The target was a GSKIP domain-containing protein from Agaricomycetidae.

Target sequence: MSTSFYHTELSKALSEQAFGLARFDICRSSSPHEATASVTLLEGRTIRITLTARGYQVRTASTDEDQIFESIEGLLQAVSPAYEGRRREALFSRLRSLS

Starting minibinder sequence: MKKVIELLEEIIELLEDIIKNNSEESKDKVVDVAEELMYEVEEAKEKGEKISEEDFTLVDDTYELLVADSDNYTLEMYQIDYNELKKILKKLKQ

Computed backbone of the complex, before any changes:
Amino acid sequence: MSTSFYHTELSKALSEQAFGLARFDICRSSSPHEATASVTLLEGRTIRITLTARGYQVRTASTDEDQIFESIEGLLQAVSPAYEGRRREALFSRLRSLS
Amino acid sequence: MKKVIELLEEIIELLEDIIKNNSEESKDKVVDVAEELMYEVEEAKEKGEKISEEDFTLVDDTYELLVADSDNYTLEMYQIDYNELKKILKKLKQ
Repeated sequence: MSTSFYHTELSKALSEQAFGLARFDICRSSSPHEATASVTLLEGRTIRITLTARGYQVRTASTDEDQIFESIEGLLQAVSPAYEGRRREALFSRLRSLS
Repeated sequence: MKKVIELLEEIIELLEDIIKNNSEESKDKVVDVAEELMYEVEEAKEKGEKISEEDFTLVDDTYELLVADSDNYTLEMYQIDYNELKKILKKLKQ
């Protein structure tokens, strides 16, 4: 039941984005070099995210190529229009409260 | 390495059956075969056979998710497994 650096980082990253996700499950991997999670998007689609020293890699049911992102926000913006909508709503709400 | 290839081919066939037919028998069997594949991949790595750390980790993660999330495993998750294991098989057969 050991927890790696990447497991901790991936868990934190996905938890911070929970407003824009339906659910996620993080693999209990023992590898010190990566962490993997299954993520269900607000659209109902499931993707797989792996975090390594290279960044966030996404795998989907339909893609033939790997894409690597520097941030979880960039990854989610690229694959989930609903996430981007939720993020923009949160931003507008914050800006409105400042005025 | 021949055994790893045989197990990969078996898992891929089971995944096809699950995706096409929603076969409960194949869903149970794929977990057993994935466990056997994990043992064979570990042995191959110990012998110095050419399996990348990335491919080894993908097999390990696949097995863990199949076991841990079996009641909530969706067709999309099986499809992801199918796609990724076929890539590994293709590399090993070159």

Every structure and binding outcome here came from prediction, and nothing was measured.

## Variant 1: E76->A

With E76->A, in helix 4 of the binder, the modelled interface deteriorated sharply. The glutamate had rested against target R45 and T46 and hydrogen bonded to both the backbone and side chain of T46. Alanine can form neither bond, which may explain why the variant had no reliable pose. The starting design remained the running best.

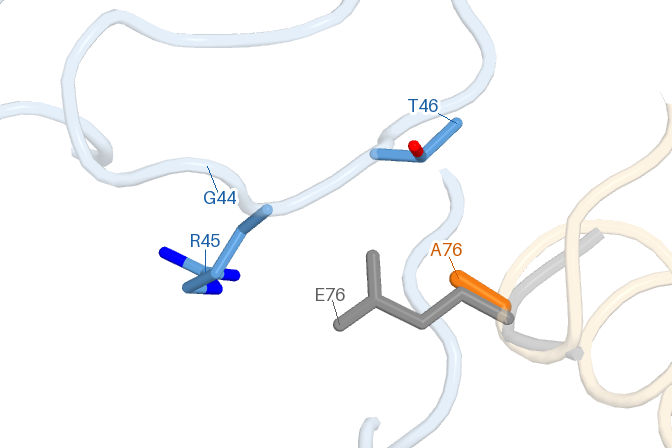
E76->A overlaid on the earlier pose, with the old side chain gray, the new one orange and target G44, R45 and T46 blue. In every panel, a dashed line is a polar contact in that particular model; the text counts only contacts that most of the models share.

## Variant 2: L65->Q

L65->Q, in helix 3, caused a large deterioration of the modelled interface. Leucine had lain against target C27 and R48, whereas the glutamine variant could not be placed with confidence. A polar amide was probably a poor partner for the cysteine and the hydrocarbon stem of the arginine.

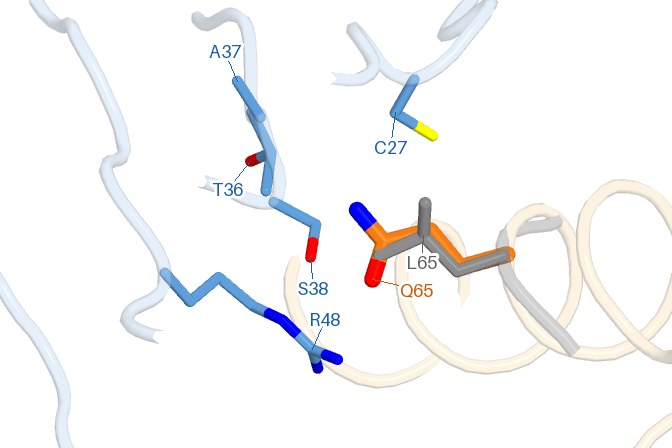
L65->Q superimposed on the earlier pose, near target C27, S38 and R48.

## Variant 3: I80->F

The modelled interface deteriorated severely with I80->F in helix 4. Isoleucine had nestled among target I47, R48, T60 and A61, where a strand and a loop lie side by side. No dependable pose emerged with phenylalanine, suggesting that its rigid ring did not fit that space.

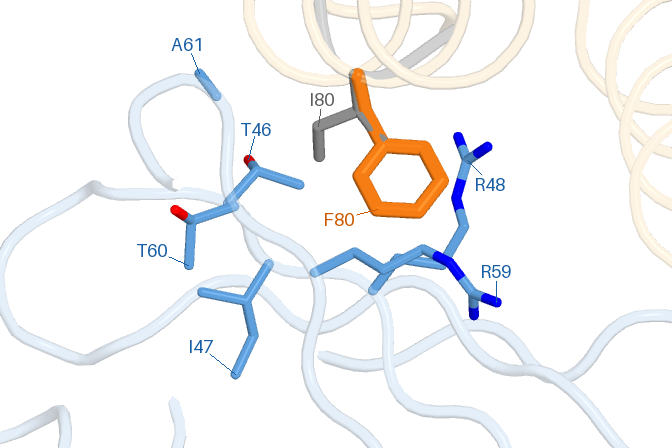
I80->F laid onto the earlier pose, among target I47, R48, T60 and A61.

## Variant 4: D61->L

After D61->L in helix 3, the modelled interface deteriorated greatly. Aspartate had touched target C27 and T36 and hydrogen bonded to T36, although it sat near the like charge of target E34. Leucine left the binder's placement uncertain. Losing the polar contact, or adding bulk, apparently outweighed any relief from repulsion.

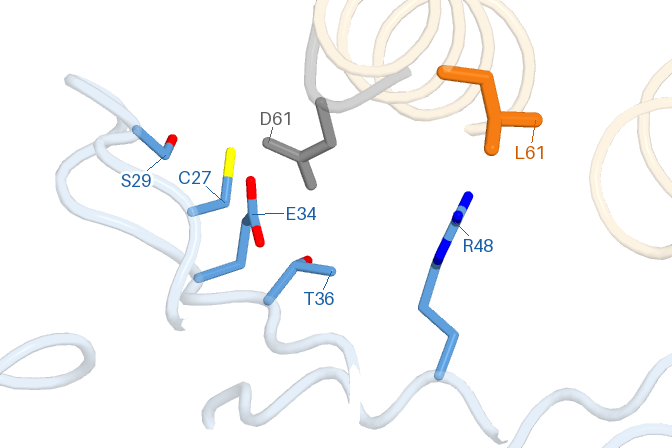
D61->L overlaid on the earlier pose, beside target C27, E34 and T36.

## Variant 5: E64->Q

E64->Q, in helix 3, left the modelled interface essentially unchanged. Glutamate had hydrogen bonded to the backbone of target S29, while glutamine bonded to the backbone of neighbouring R28 and leaned against that residue. This looked like an even trade along one target loop, and the substitution was not kept.

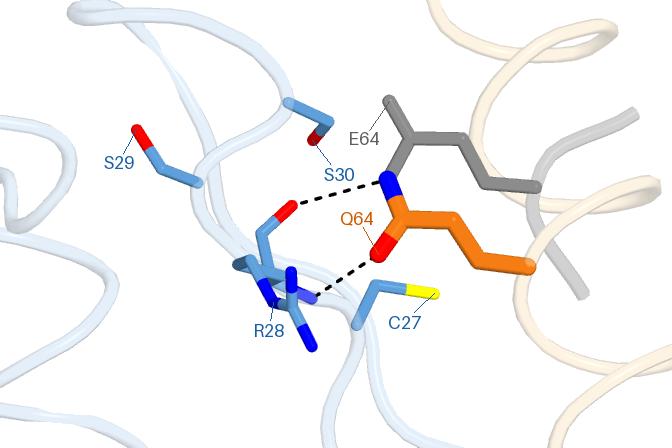
E64->Q beside target R28 and S29.

## Variant 6: D61->V

The substitution D61->V made the modelled interface deteriorate. Aspartate's contacts with target C27 and T36 gave way to a complex with no trustworthy arrangement. Valine cost less than leucine had, but neither side chain can hydrogen bond to target T36, so both results pointed to a need for polarity here.

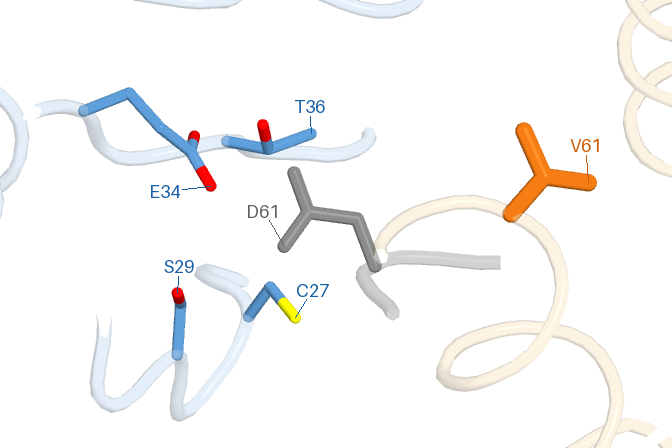
D61->V placed on the earlier pose, with target C27, S29, E34 and T36.

## Variant 7: L65->V

A steep deterioration of the modelled interface followed L65->V. Leucine had reached target C27 and R48, but valine yielded no convincing pose. Hydrophobicity alone seemed insufficient: valine is shorter and less favourable in a helix, and either property could have mattered. The starting design was still the running best.

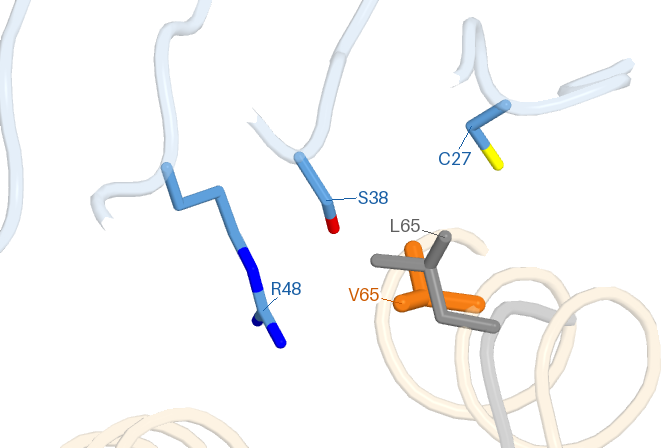
L65->V with target C27, S38 and R48.

## Variant 8: A68->Q

With A68->Q in helix 3, the modelled interface improved. Alanine had made no consistent contact with the target, whereas glutamine hydrogen bonded to the backbone of target I26. The longer side chain presumably brought its amide within reach of an available backbone group on that strand. This variant became the running best.

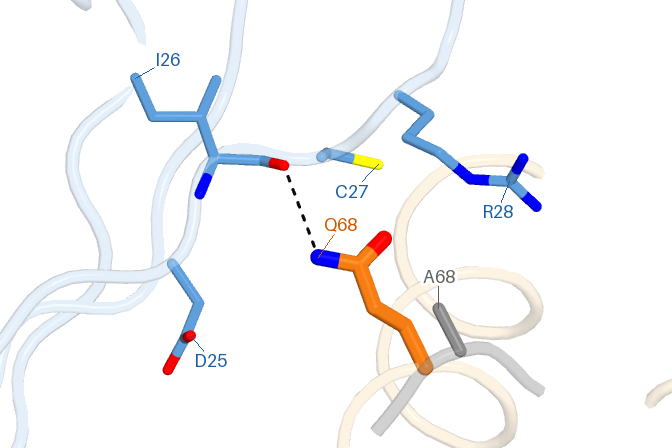
A68->Q alongside target D25, I26, C27 and R28.

## Variant 9: L65->M

L65->M improved the modelled interface. Methionine lay against target C27 and R48 just as leucine had, so the contact partners alone did not explain the gain. Taken with the glutamine and valine variants, the result suggested a preference for a nonpolar side chain with reach, perhaps helped by methionine's flexibility. M65 joined Q68 in the running best.

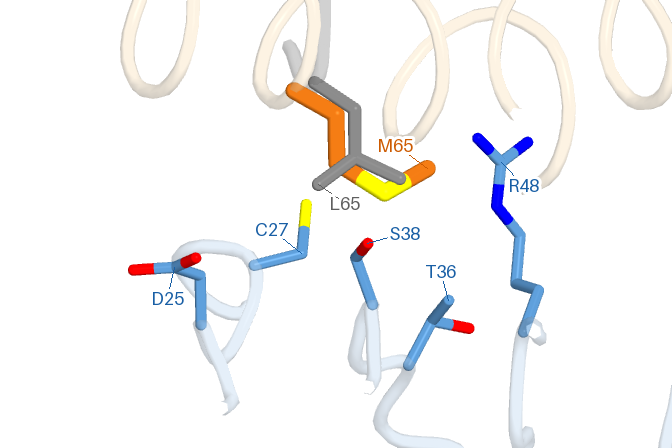
L65->M near target C27, S38 and R48.

## Variant 10: T74->Q

The modelled interface held about level with T74->Q, in the binder loop before helix 4. Both side chains only grazed target T46. Nearby, binder E76 lost its contact with target R45 and its hydrogen bond to the T46 backbone, with no evident net cost. The running best kept T74.

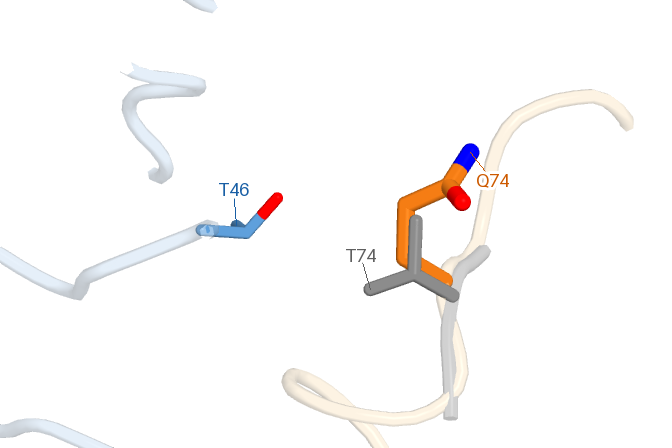
T74->Q next to target T46.

## Variant 11: E84->W

E84->W, in helix 4, made the modelled interface deteriorate drastically. Glutamate had lain against target R59 and formed a salt bridge with it. Tryptophan can stack on arginine, but no well-defined pose resulted here, probably because the charge pairing was gone or the ring was too bulky.

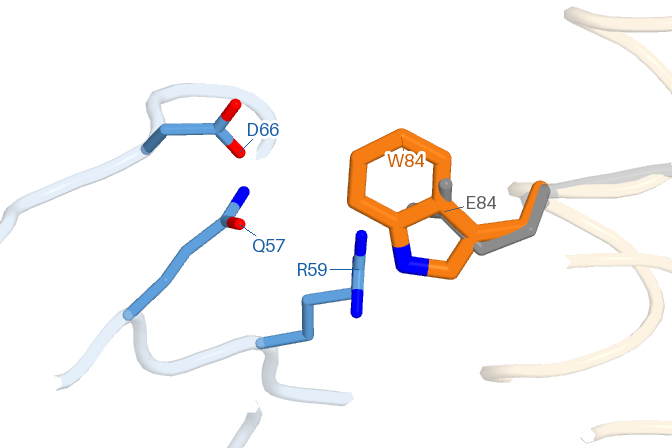
E84->W superimposed on the earlier pose, near target Q57, R59 and D66.

## Variant 12: E76->M

With E76->M, the modelled interface deteriorated heavily. In the running best, glutamate touched target R45 and A61 and hydrogen bonded to the backbone of target T46. The methionine variant could not be positioned reliably. As with alanine, the likely problem was the missing carboxylate, since keeping a long side chain was not enough.

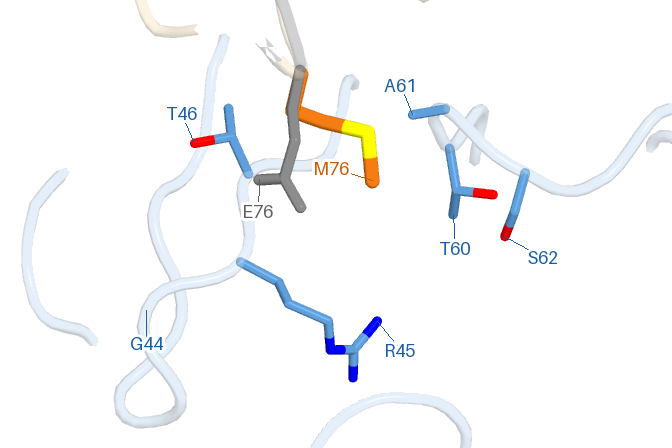
E76->M laid onto the earlier pose, beside target R45, T46 and A61.

## Variant 13: N83->Y

The modelled interface deteriorated sharply after N83->Y in helix 4. Asparagine had hydrogen bonded to the backbone of target A61, and tyrosine bonded to target D64 instead. Target R48 also lost its contact with binder M65 and its hydrogen bond with binder Y73. Accommodating the ring may have shifted the binder enough to disturb those more distant interactions.

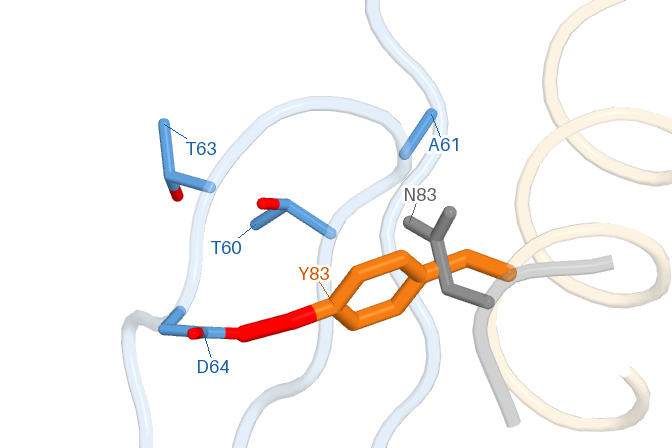
N83->Y with target A61 and D64.

## Variant 14: E76->D

E76->D brought an improvement in the modelled interface. Aspartate retained the hydrogen bond to the target T46 backbone and the contact with target A61, and rested against T46 in place of R45. Binder M77 also gained a contact with target S38. Unlike alanine and methionine, aspartate preserved the carboxylate, and its shorter stem may have allowed a closer fit. The running best now carried M65, Q68 and D76.

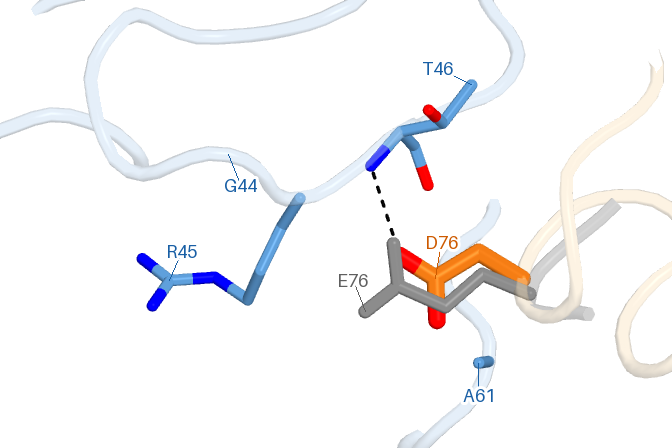
E76->D among target G44, R45, T46 and A61.

## Variant 15: I80->L

Under I80->L, the modelled interface deteriorated. Leucine kept isoleucine's contacts with target I47, R48, R59 and T60 and added A61, so the contacts did not account for the decline. Together with the phenylalanine result, this suggested a site sensitive to the exact shape of its hydrophobic occupant. I80 was retained.

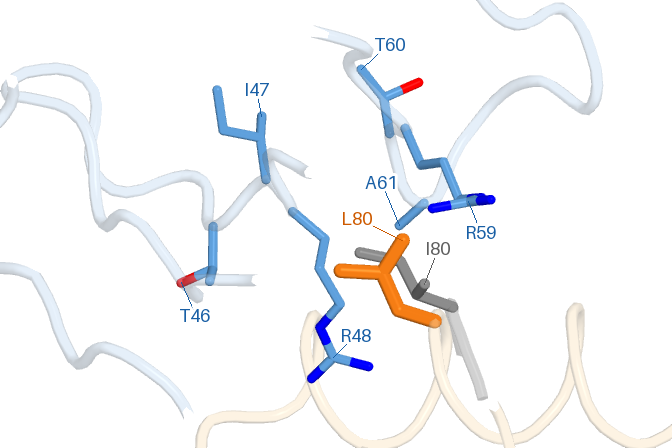
I80->L amid target I47, R48, R59, T60 and A61.

## Variant 16: L58->W

L58->W, in helix 3, led to a severe deterioration of the modelled interface. Leucine had only brushed target R59, and with tryptophan the binder had no reliable placement. The large ring may have crowded the interface or upset the binder's own helix packing, but so faint an original contact gave little evidence.

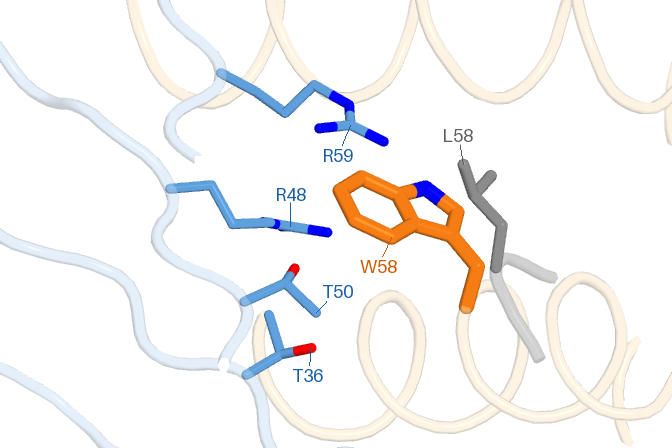
L58->W near target T36, R48, T50 and R59.

## Variant 17: E84->F

The modelled interface deteriorated greatly with E84->F. Phenylalanine could not reproduce glutamate's salt bridge to target R59, and the pose became uncertain. Because this smaller ring fared as poorly as tryptophan, the loss of negative charge was a plausible common cause.

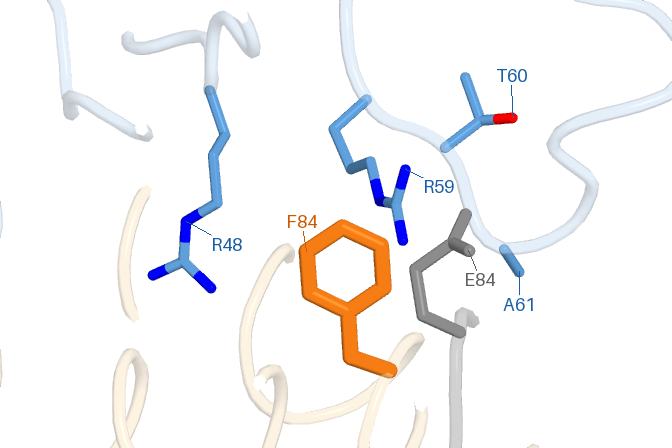
E84->F beside target R48, R59, T60 and A61.

## Variant 18: T74->L

T74->L made the modelled interface deteriorate. In the running best, threonine now hydrogen bonded to target T46, whereas leucine merely skimmed target T40 and T46. Binder D61 also lost a hydrogen bond to target S29, and binder M77 lost contact with target S38. Glutamine had been tolerated, so this loop position may prefer a polar residue, though that comparison came before T74 had its hydrogen bond. The substitution was not kept.

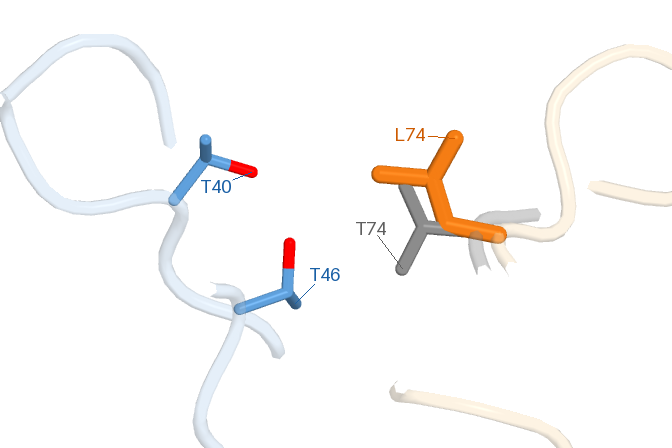
T74->L with target T40 and T46.

## The overall best

Variant 14 ranked highest, combining L65->M, A68->Q and E76->D. Its modelled interface was greatly improved over that of the starting design and was predicted with confidence.

Final sequence: MKKVIELLEEIIELLEDIIKNNSEESKDKVVDVAEELMYEVEEAKEKGEKISEEDFTLVDDTYEMLVQDSDNYTLDMYQIDYNELKKILKKLKQ

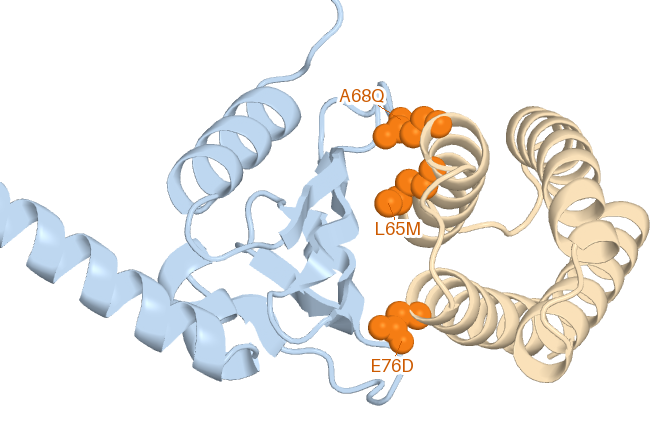
The whole final complex, with the target pale blue, the binder pale orange and the side chains that differ from the start as orange spheres.

## What the target wants from a binder

The predictions favoured an interface carried by binder helices 3 and 4, with a hydrophobic centre supported by polar contacts. Position 65 did best with methionine, long and nonpolar, against target C27, S38 and R48. Position 80 did best with isoleucine against target I47, R48, R59 and T60. Target R48 also formed a hydrogen bond with binder Y73 and a salt bridge with binder D81, while binder M77 covered target S38 and T46. Those last three binder positions were never varied.

Around this centre, the predictions favoured side chains able to hydrogen bond to the target's backbone: binder Q68 to target I26 and R28, binder D76 to target T46, and binder N83 to target A61. They also preferred aspartate at binder position 61, bonding to target S29 and T36, and glutamate at 84, paired with target R59. Binder positions 64 and 74 accepted glutamine without a predicted gain.

The predictions argued against nonpolar replacements at binder positions 61, 74, 76 and 84, against glutamine or valine at 65, and against even the conservative change to leucine at 80. Every aromatic side chain introduced, at 58, 80, 83 or 84, made the modelled interface deteriorate sharply.